Reading a binding surface one substitution at a time: a minibinder on a helix-turn-helix regulator

The target is a helix-turn-helix transcriptional regulator from Delftia, a member of a family best known for binding DNA. The binder is a minibinder, a single small protein of 64 residues. The site poses a mixed chemical problem. Part of it is the exposed edge of a strand, which wants a partner strand to pair with its backbone. Beside that lies a greasy surface formed by helices, which wants nonpolar side chains of the right size. Around both are charged residues and flexible loops, where a binder can gain a salt bridge or meet a like charge. One small protein has to satisfy all three. Both the structures and the effects on binding described here are computed from models, and no experiment has yet tested them.

Target sequence: MNEKEFKDRLVAAREGLGLSQSELARRVDMKPTQLARYEGGRATPRRKVIERLAVALQVNTQWLADGSAHPHEPEMTMRPDGKGMVEVTFRPDEETGRLFREIAERIGKTPDDLLNWVMTEMTKIGAAPEGPPDDIYKELSERVARLEAEAAARRKGSDE

Starting binder sequence: MRRIKVDLPLPDVAEIVARYEPDPDGDRLVLILRTLEHKDGVSEETERQARAFMRVIREFARSN

In the starting model, binder residues L29, L31, L33 and T35 form a strand whose backbone pairs with the target's strand at F90, V88, V86 and G84. Binder F60, on the helix, reaches a nonpolar pocket lined by the target's F100, I103, L114, V118, L140 and V144. Binder D27 forms a salt bridge with the target's R101, while binder R58 and R62 do so with the target's D93. Each step below makes one substitution in the running best, which at first is this starting design.

Step 1. What happens if a leucine in the middle of the pairing strand becomes its branched isomer, L33I?
Prediction: predicted affinity is essentially unchanged, so the starting design remains the running best. L33 pairs backbone to backbone with the target's V86 and rests its side chain against V88. I33 keeps the pairing but loses the V88 contact. The two side chains are equally greasy and equal in size, which may be why the swap costs so little.

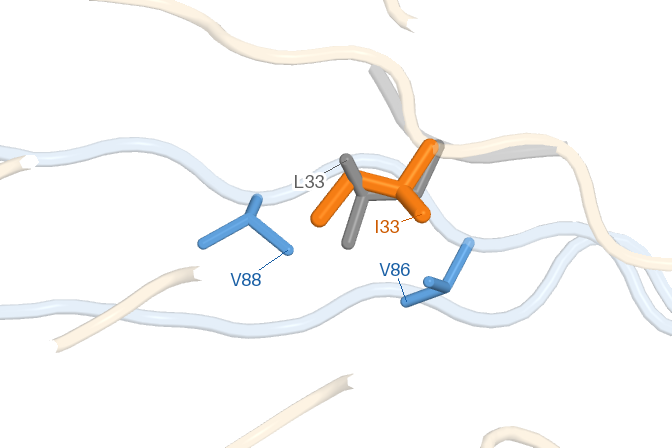
Close-up of L33I beside the target's V86 and V88, with the old side chain in gray, the new one in orange and the target's residues in blue. The close-ups each come from a single predicted structure, whose polar contacts are dashed; some don't hold up in repeat predictions, and the text doesn't count them.

Step 2. At the end of the same strand, what does a larger, aromatic side chain do in T35H?
Prediction: the variant ranks level with the running best, which is kept. Both residues pair through their backbone with the target's G84. H35 also places its side chain against the target's M85 and V86 and hydrogen-bonds to the backbone of M85. Elsewhere, binder E47, M54 and V56 each lose a contact, which may offset the local gain.

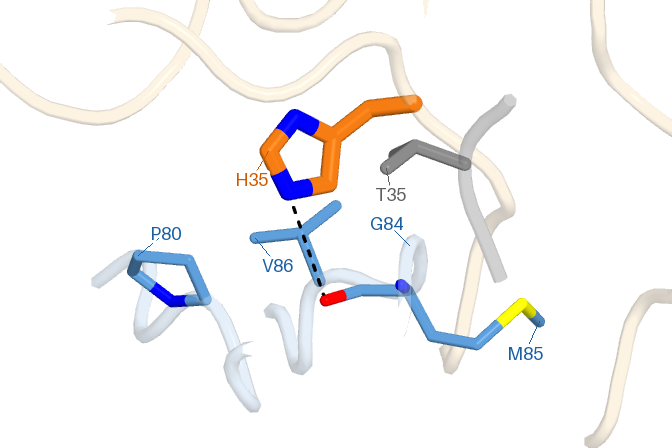
Close-up of T35H with the target's P80, G84, M85 and V86.

Step 3. How does the loop before that strand respond to a negative charge, G26D?
Prediction: no real change in binding is expected, and the running best stays as it was. G26 only grazes the target's R91. D26 turns up beside the target's E94, another negative charge, which is not a pairing to seek. Any penalty seems small, perhaps because this loop lies at the margin of the contact.

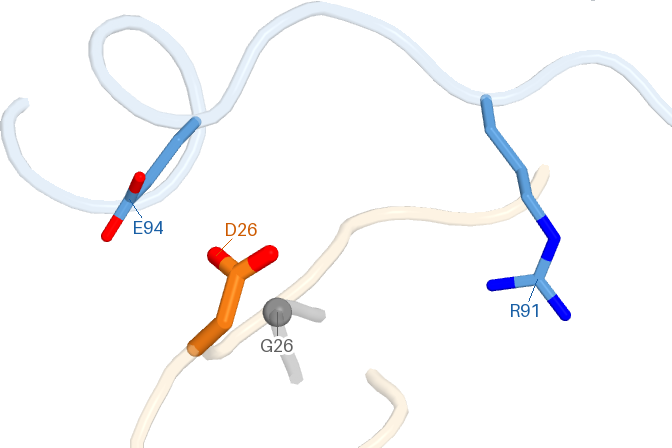
Close-up of G26D with the target's R91 and E94.

Step 4. Can the pairing strand take a slightly longer nonpolar side chain in V30L?
Prediction: this variant is expected to be a much weaker binder, and it is set aside. V30 lies against the target's E87. With L30 the model settles on no reliable placement for the complex, so there are no new contacts to interpret. Leucine is as nonpolar as valine but larger, so the extra bulk may be poorly tolerated here; the contacts cannot confirm it.

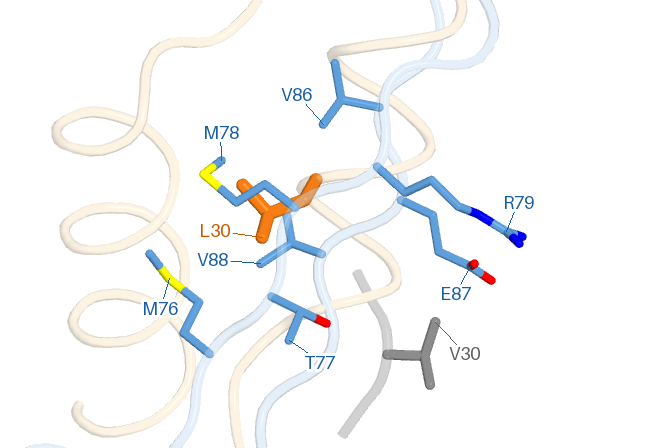
Close-up of V30L, with the variant laid onto the earlier design's pose, near the target's M76, T77, M78, R79, V86, E87 and V88.

Step 5. Back at position 33, what if the leucine gives way to a long, positively charged side chain, L33K?
Prediction: the substitution is predicted to weaken binding, and the running best is retained. L33 faces the nonpolar V88 of the target, while K33 yields no dependable pose. Isoleucine was tolerated at this position and lysine is not, which suggests that the site wants a nonpolar side chain more than one exact shape.

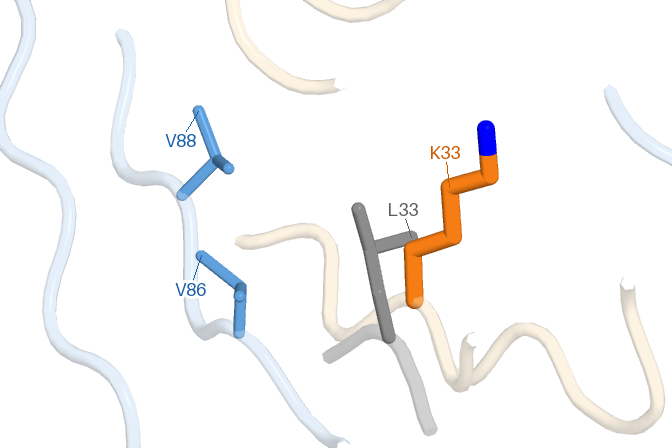
Close-up of L33K with the target's V86 and V88.

Step 6. Near the start of the binder's helix, does exchanging a charge for a greasy side chain matter in R48L?
Prediction: it ranks about equal to the running best, which does not change. R48 has no lasting contact with the target in this model, and L48 comes only lightly near the target's E130. With so little touching before or after, a small effect is unsurprising.

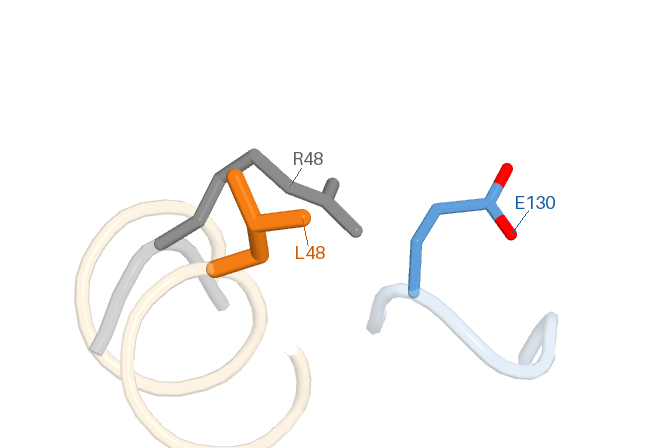
Close-up of R48L with the target's E130.

Step 7. What follows from shortening an acidic side chain on the helix while keeping its charge, E59D?
Prediction: binding is expected to stay about as strong, and the running best carries on unaltered. E59 lies against the target's Y137, and D59 still does. Keeping both the charge and the contact plausibly explains the flat result.

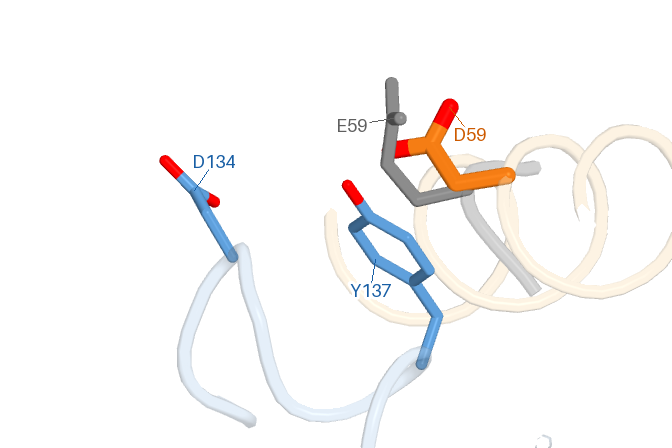
Close-up of E59D with the target's D134 and Y137.

Step 8. What is the effect of replacing a charged helix residue with a shorter, neutral one, R55N?
Prediction: predicted affinity hardly moves, and the substitution is not carried forward. R55 forms a salt bridge with the target's E73. N55 cannot, and it merely comes close to the target's E75. The lost salt bridge may therefore add little to predicted binding, as can happen when charges sit in water at an interface's edge.

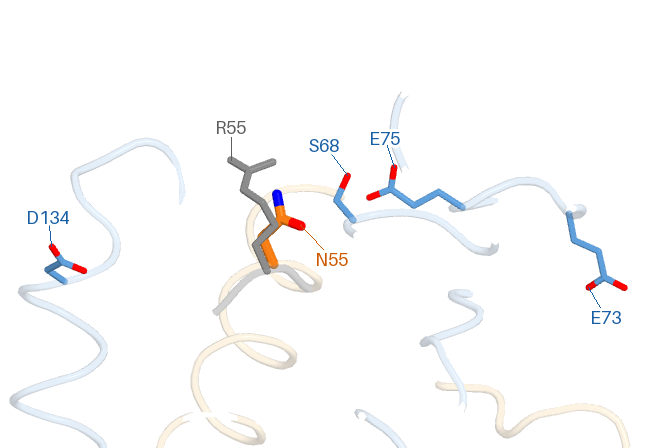
Close-up of R55N with the target's S68, E73, E75 and D134.

Step 9. Position 48 again: what if the helix receives a proline, R48P?
Prediction: the variant ranks on a par with the running best, which stays in place. Neither R48 nor P48 keeps a steady contact with the target. Proline often disturbs helices, yet no clear cost is predicted here. Small contacts shift elsewhere: binder V56 loses the target's P132 and I136, while binder V42 gains P80. Like leucine before it, proline suggests that this position is permissive.

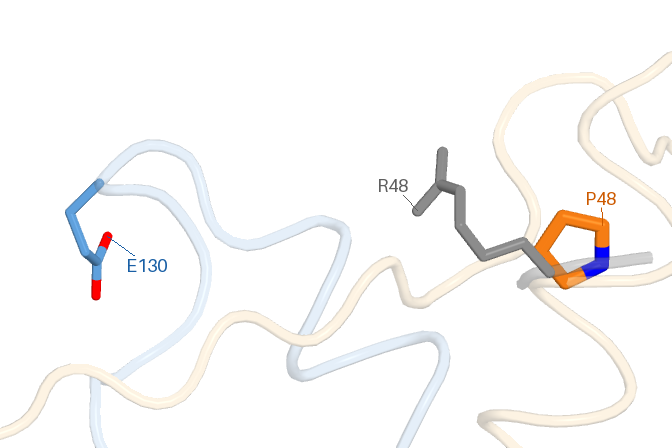
Close-up of R48P with the target's E130.

Step 10. In the loop near the binder's start, does a larger nonpolar side chain help in V6L?
Prediction: no difference worth acting on is predicted, so the running best is unchanged. V6 only brushes the target's T123, whereas L6 reaches across to M119. The added nonpolar contact looks favorable, but it brings no predicted gain, and the contacts do not show why.

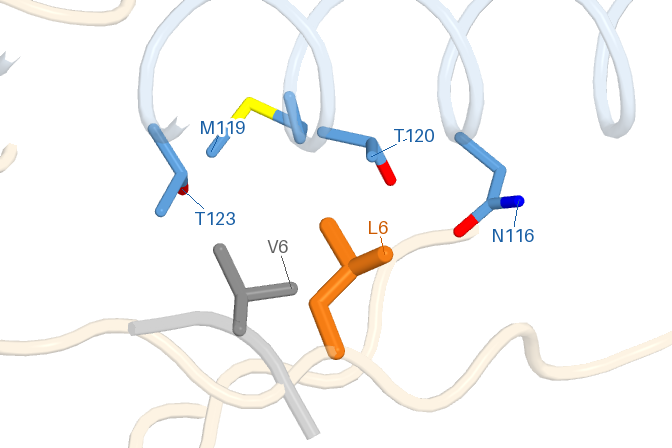
Close-up of V6L with the target's N116, M119, T120 and T123.

Step 11. What happens at the very first residue when its side chain is removed, M1G?
Prediction: this variant is expected to be a stronger binder, and it becomes the running best. M1 has no steady contact with the target. G1 forms a hydrogen bond through its backbone to the target's D112, and the neighboring binder R2 gains one through its backbone to N116. Glycine's small size may let the chain end come closer. In exchange, binder M54 loses its contact with the target's P74.

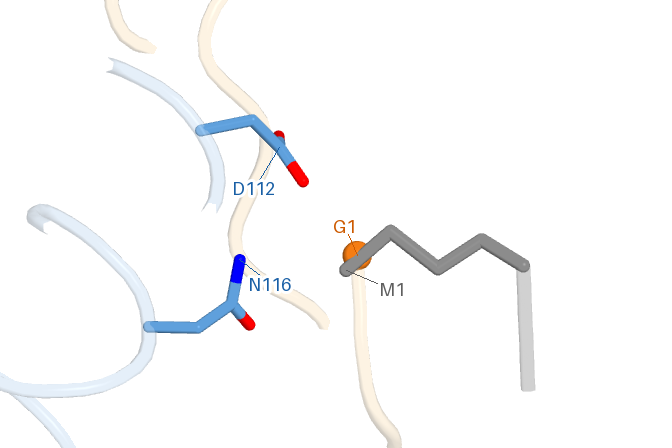
Close-up of M1G, with the old binder laid onto the new pose, beside the target's D112 and N116.

Step 12. With G1 in place, how does a loop after the strands respond to losing its side chain in H38G?
Prediction: the substitution is predicted to boost binding, and G1 plus G38 is now the running best. H38 has no steady contact, and G38 comes only lightly near the target's G84. Other contacts rearrange: binder I4 meets N116, L31 meets M119 and T35 meets G84, while R2 loses its hydrogen bond to N116 and V42 loses V86. A smaller, more flexible residue may suit the loop, but the contacts explain the gain only in part.

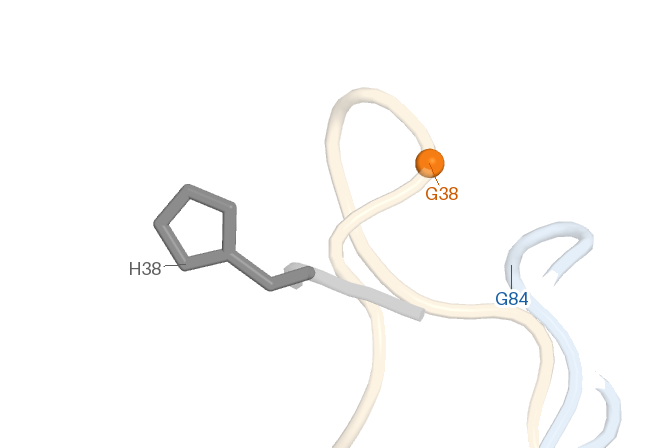
Close-up of H38G, with the old binder laid onto the new pose, near the target's G84.

Step 13. Can the small alanine on the binder's first strand be enlarged to valine, A18V?
Prediction: it ranks the same as the running best within any meaningful margin, and A18 is kept. A18 touches the target's L115 and hydrogen-bonds through its backbone to N116. V18 preserves both and adds side-chain contacts with N116 and M119. Binder L31, however, gives up its own contact with M119, so the gain may be partly a trade.

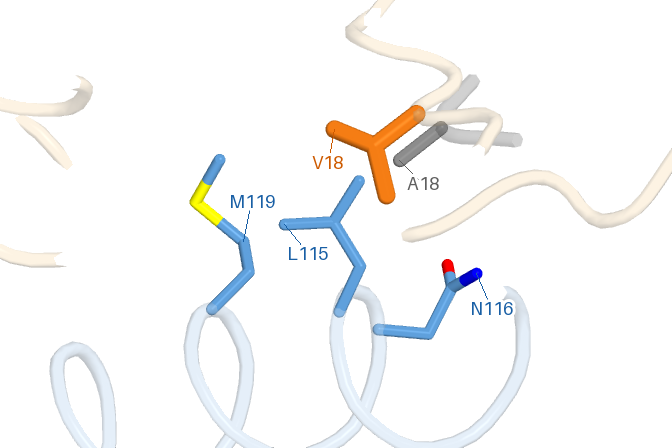
Close-up of A18V with the target's L115, N116 and M119.

Step 14. What does adding a hydroxyl to an aromatic ring on the helix do in F53Y?
Prediction: the tyrosine variant ranks higher, and Y53 joins G1 and G38 in the running best. F53 rests against the target's M122. Y53 keeps that contact and also reaches A127 and P132. Tyrosine retains the ring while adding a polar group, which may suit a spot where helix meets loop. Nearby, binder L8 gains M122 and M54 gains M119, though binder I57 loses L115 and V118.

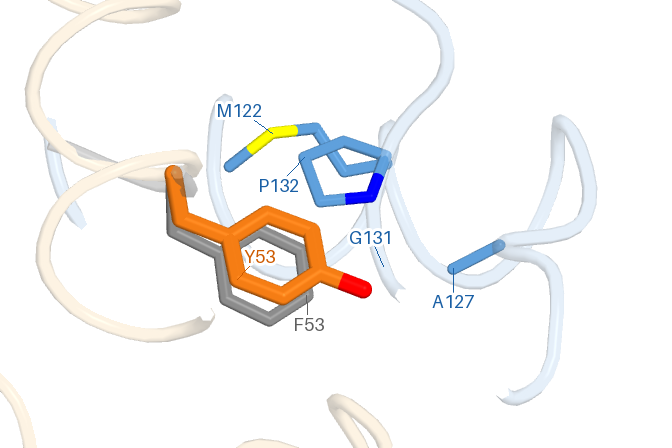
Close-up of F53Y with the target's M122, A127, G131 and P132.

Step 15. Does A18V behave differently now that Y53 is present?
Prediction: once more there is no appreciable shift in predicted affinity, and A18 remains. V18 again adds N116 and M119 to the contact with L115 and keeps the backbone hydrogen bond to N116. Binder I57 regains L115 and V118, but L8 loses M119. In both backgrounds, the wider contact brings no predicted benefit.

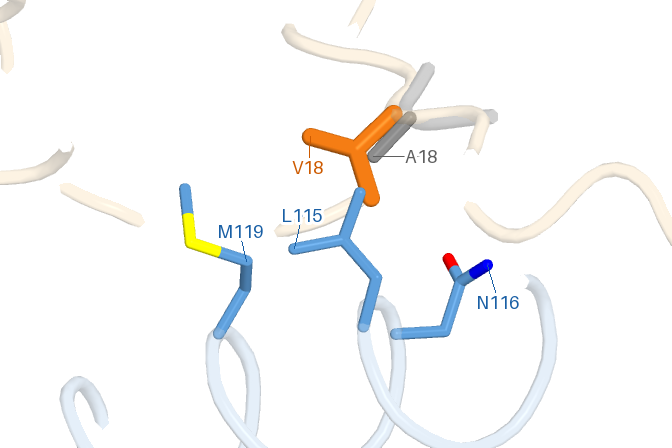
Close-up of A18V, made in the background containing Y53, with the target's L115, N116 and M119.

Step 16. Late in the helix, what does a long, positively charged side chain do in A61R?
Prediction: the variant is predicted to diminish binding severely, and A61 stays. A61 lies against the target's F100. R61 leaves that ring and forms a salt bridge with D93, a residue that binder R58 and R62 already engage. The new charge pair evidently does not compensate, perhaps because the arginine is too large and too polar for a place beside an aromatic ring.

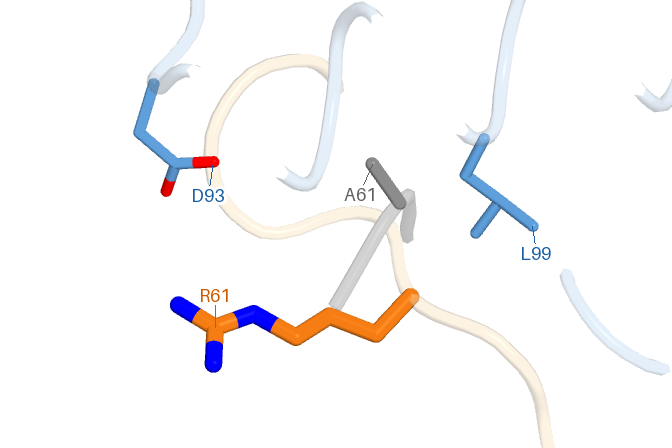
Close-up of A61R, with the old binder laid onto the new pose, near the target's D93 and L99.

Step 17. And what if the same alanine is trimmed instead, A61G?
Prediction: predicted affinity is far lower, so the running best is left as it stands. G61 loses the contact with F100 and comes only faintly near the target's T96 and L99. Glycine lacks alanine's methyl group and also tends to loosen helices; either could contribute. Together with arginine's result, this suggests that a small nonpolar side chain is what fits here.

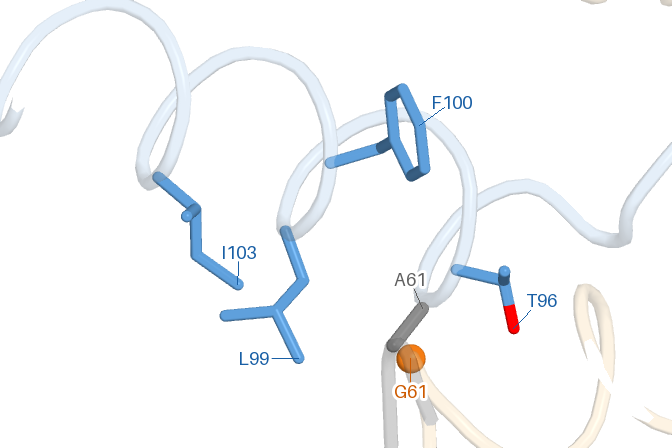
Close-up of A61G with the target's T96, L99, F100 and I103.

The overall best is the starting design with M1G + H38G + F53Y. It is predicted to bind far more strongly than the start, with a confidently modeled interface.

Final binder sequence: GRRIKVDLPLPDVAEIVARYEPDPDGDRLVLILRTLEGKDGVSEETERQARAYMRVIREFARSN

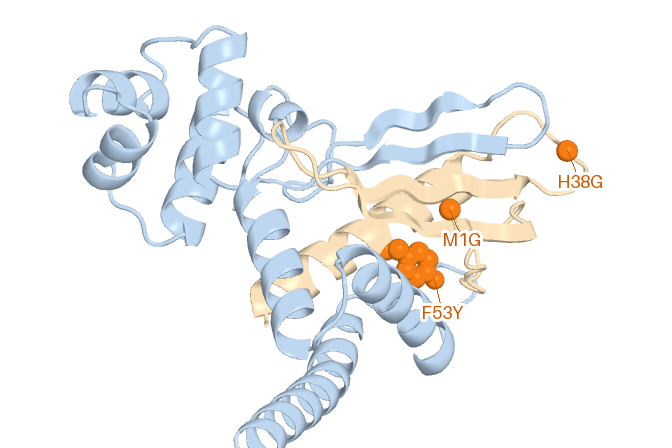
The whole final complex, with the target in pale blue, the binder in pale orange and the side chains that differ from the start shown as orange spheres.

What does this target want from a binder? First, a strand that pairs with its exposed edge. Binder L29, L31 and L33 meet the target's F90, V88 and V86 through their backbones. At position 33 the predictions favor a nonpolar side chain: leucine and isoleucine rank alike, and lysine ranks lower. At position 30 they favor valine over the larger leucine. Position 35 accepts threonine or histidine.

Second, the helix needs nonpolar and aromatic side chains matched in size to their surroundings. F60 fills the pocket around F100, I103, L114, V118, L140 and V144, although no substitution tests it. Position 61 favors alanine, with both arginine and glycine predicted to be far worse. Position 53 favors tyrosine over phenylalanine, beside M122, A127 and P132.

Third, charge should complement charge. D27 pairs with the target's R101, and R58 and R62 pair with D93, but these pairs are untested. The salt bridge from R55 to E73 appears dispensable, and another one to D93 does not rescue A61R. It is sensible to avoid placing a negative charge near E94, even though G26D shows no clear penalty.

Finally, glycine is favored at positions 1 and 38, but the reasons are less certain. The backbone hydrogen bonds that first accompany M1G are absent from the final model's contacts, and G38 touches little. More contact is not always better, either: V6L and A18V both add some without a predicted gain. For a next design, the predictions favor keeping the paired strand, the F60 pocket and A61 intact, and exploring tolerant positions such as 48 and 59.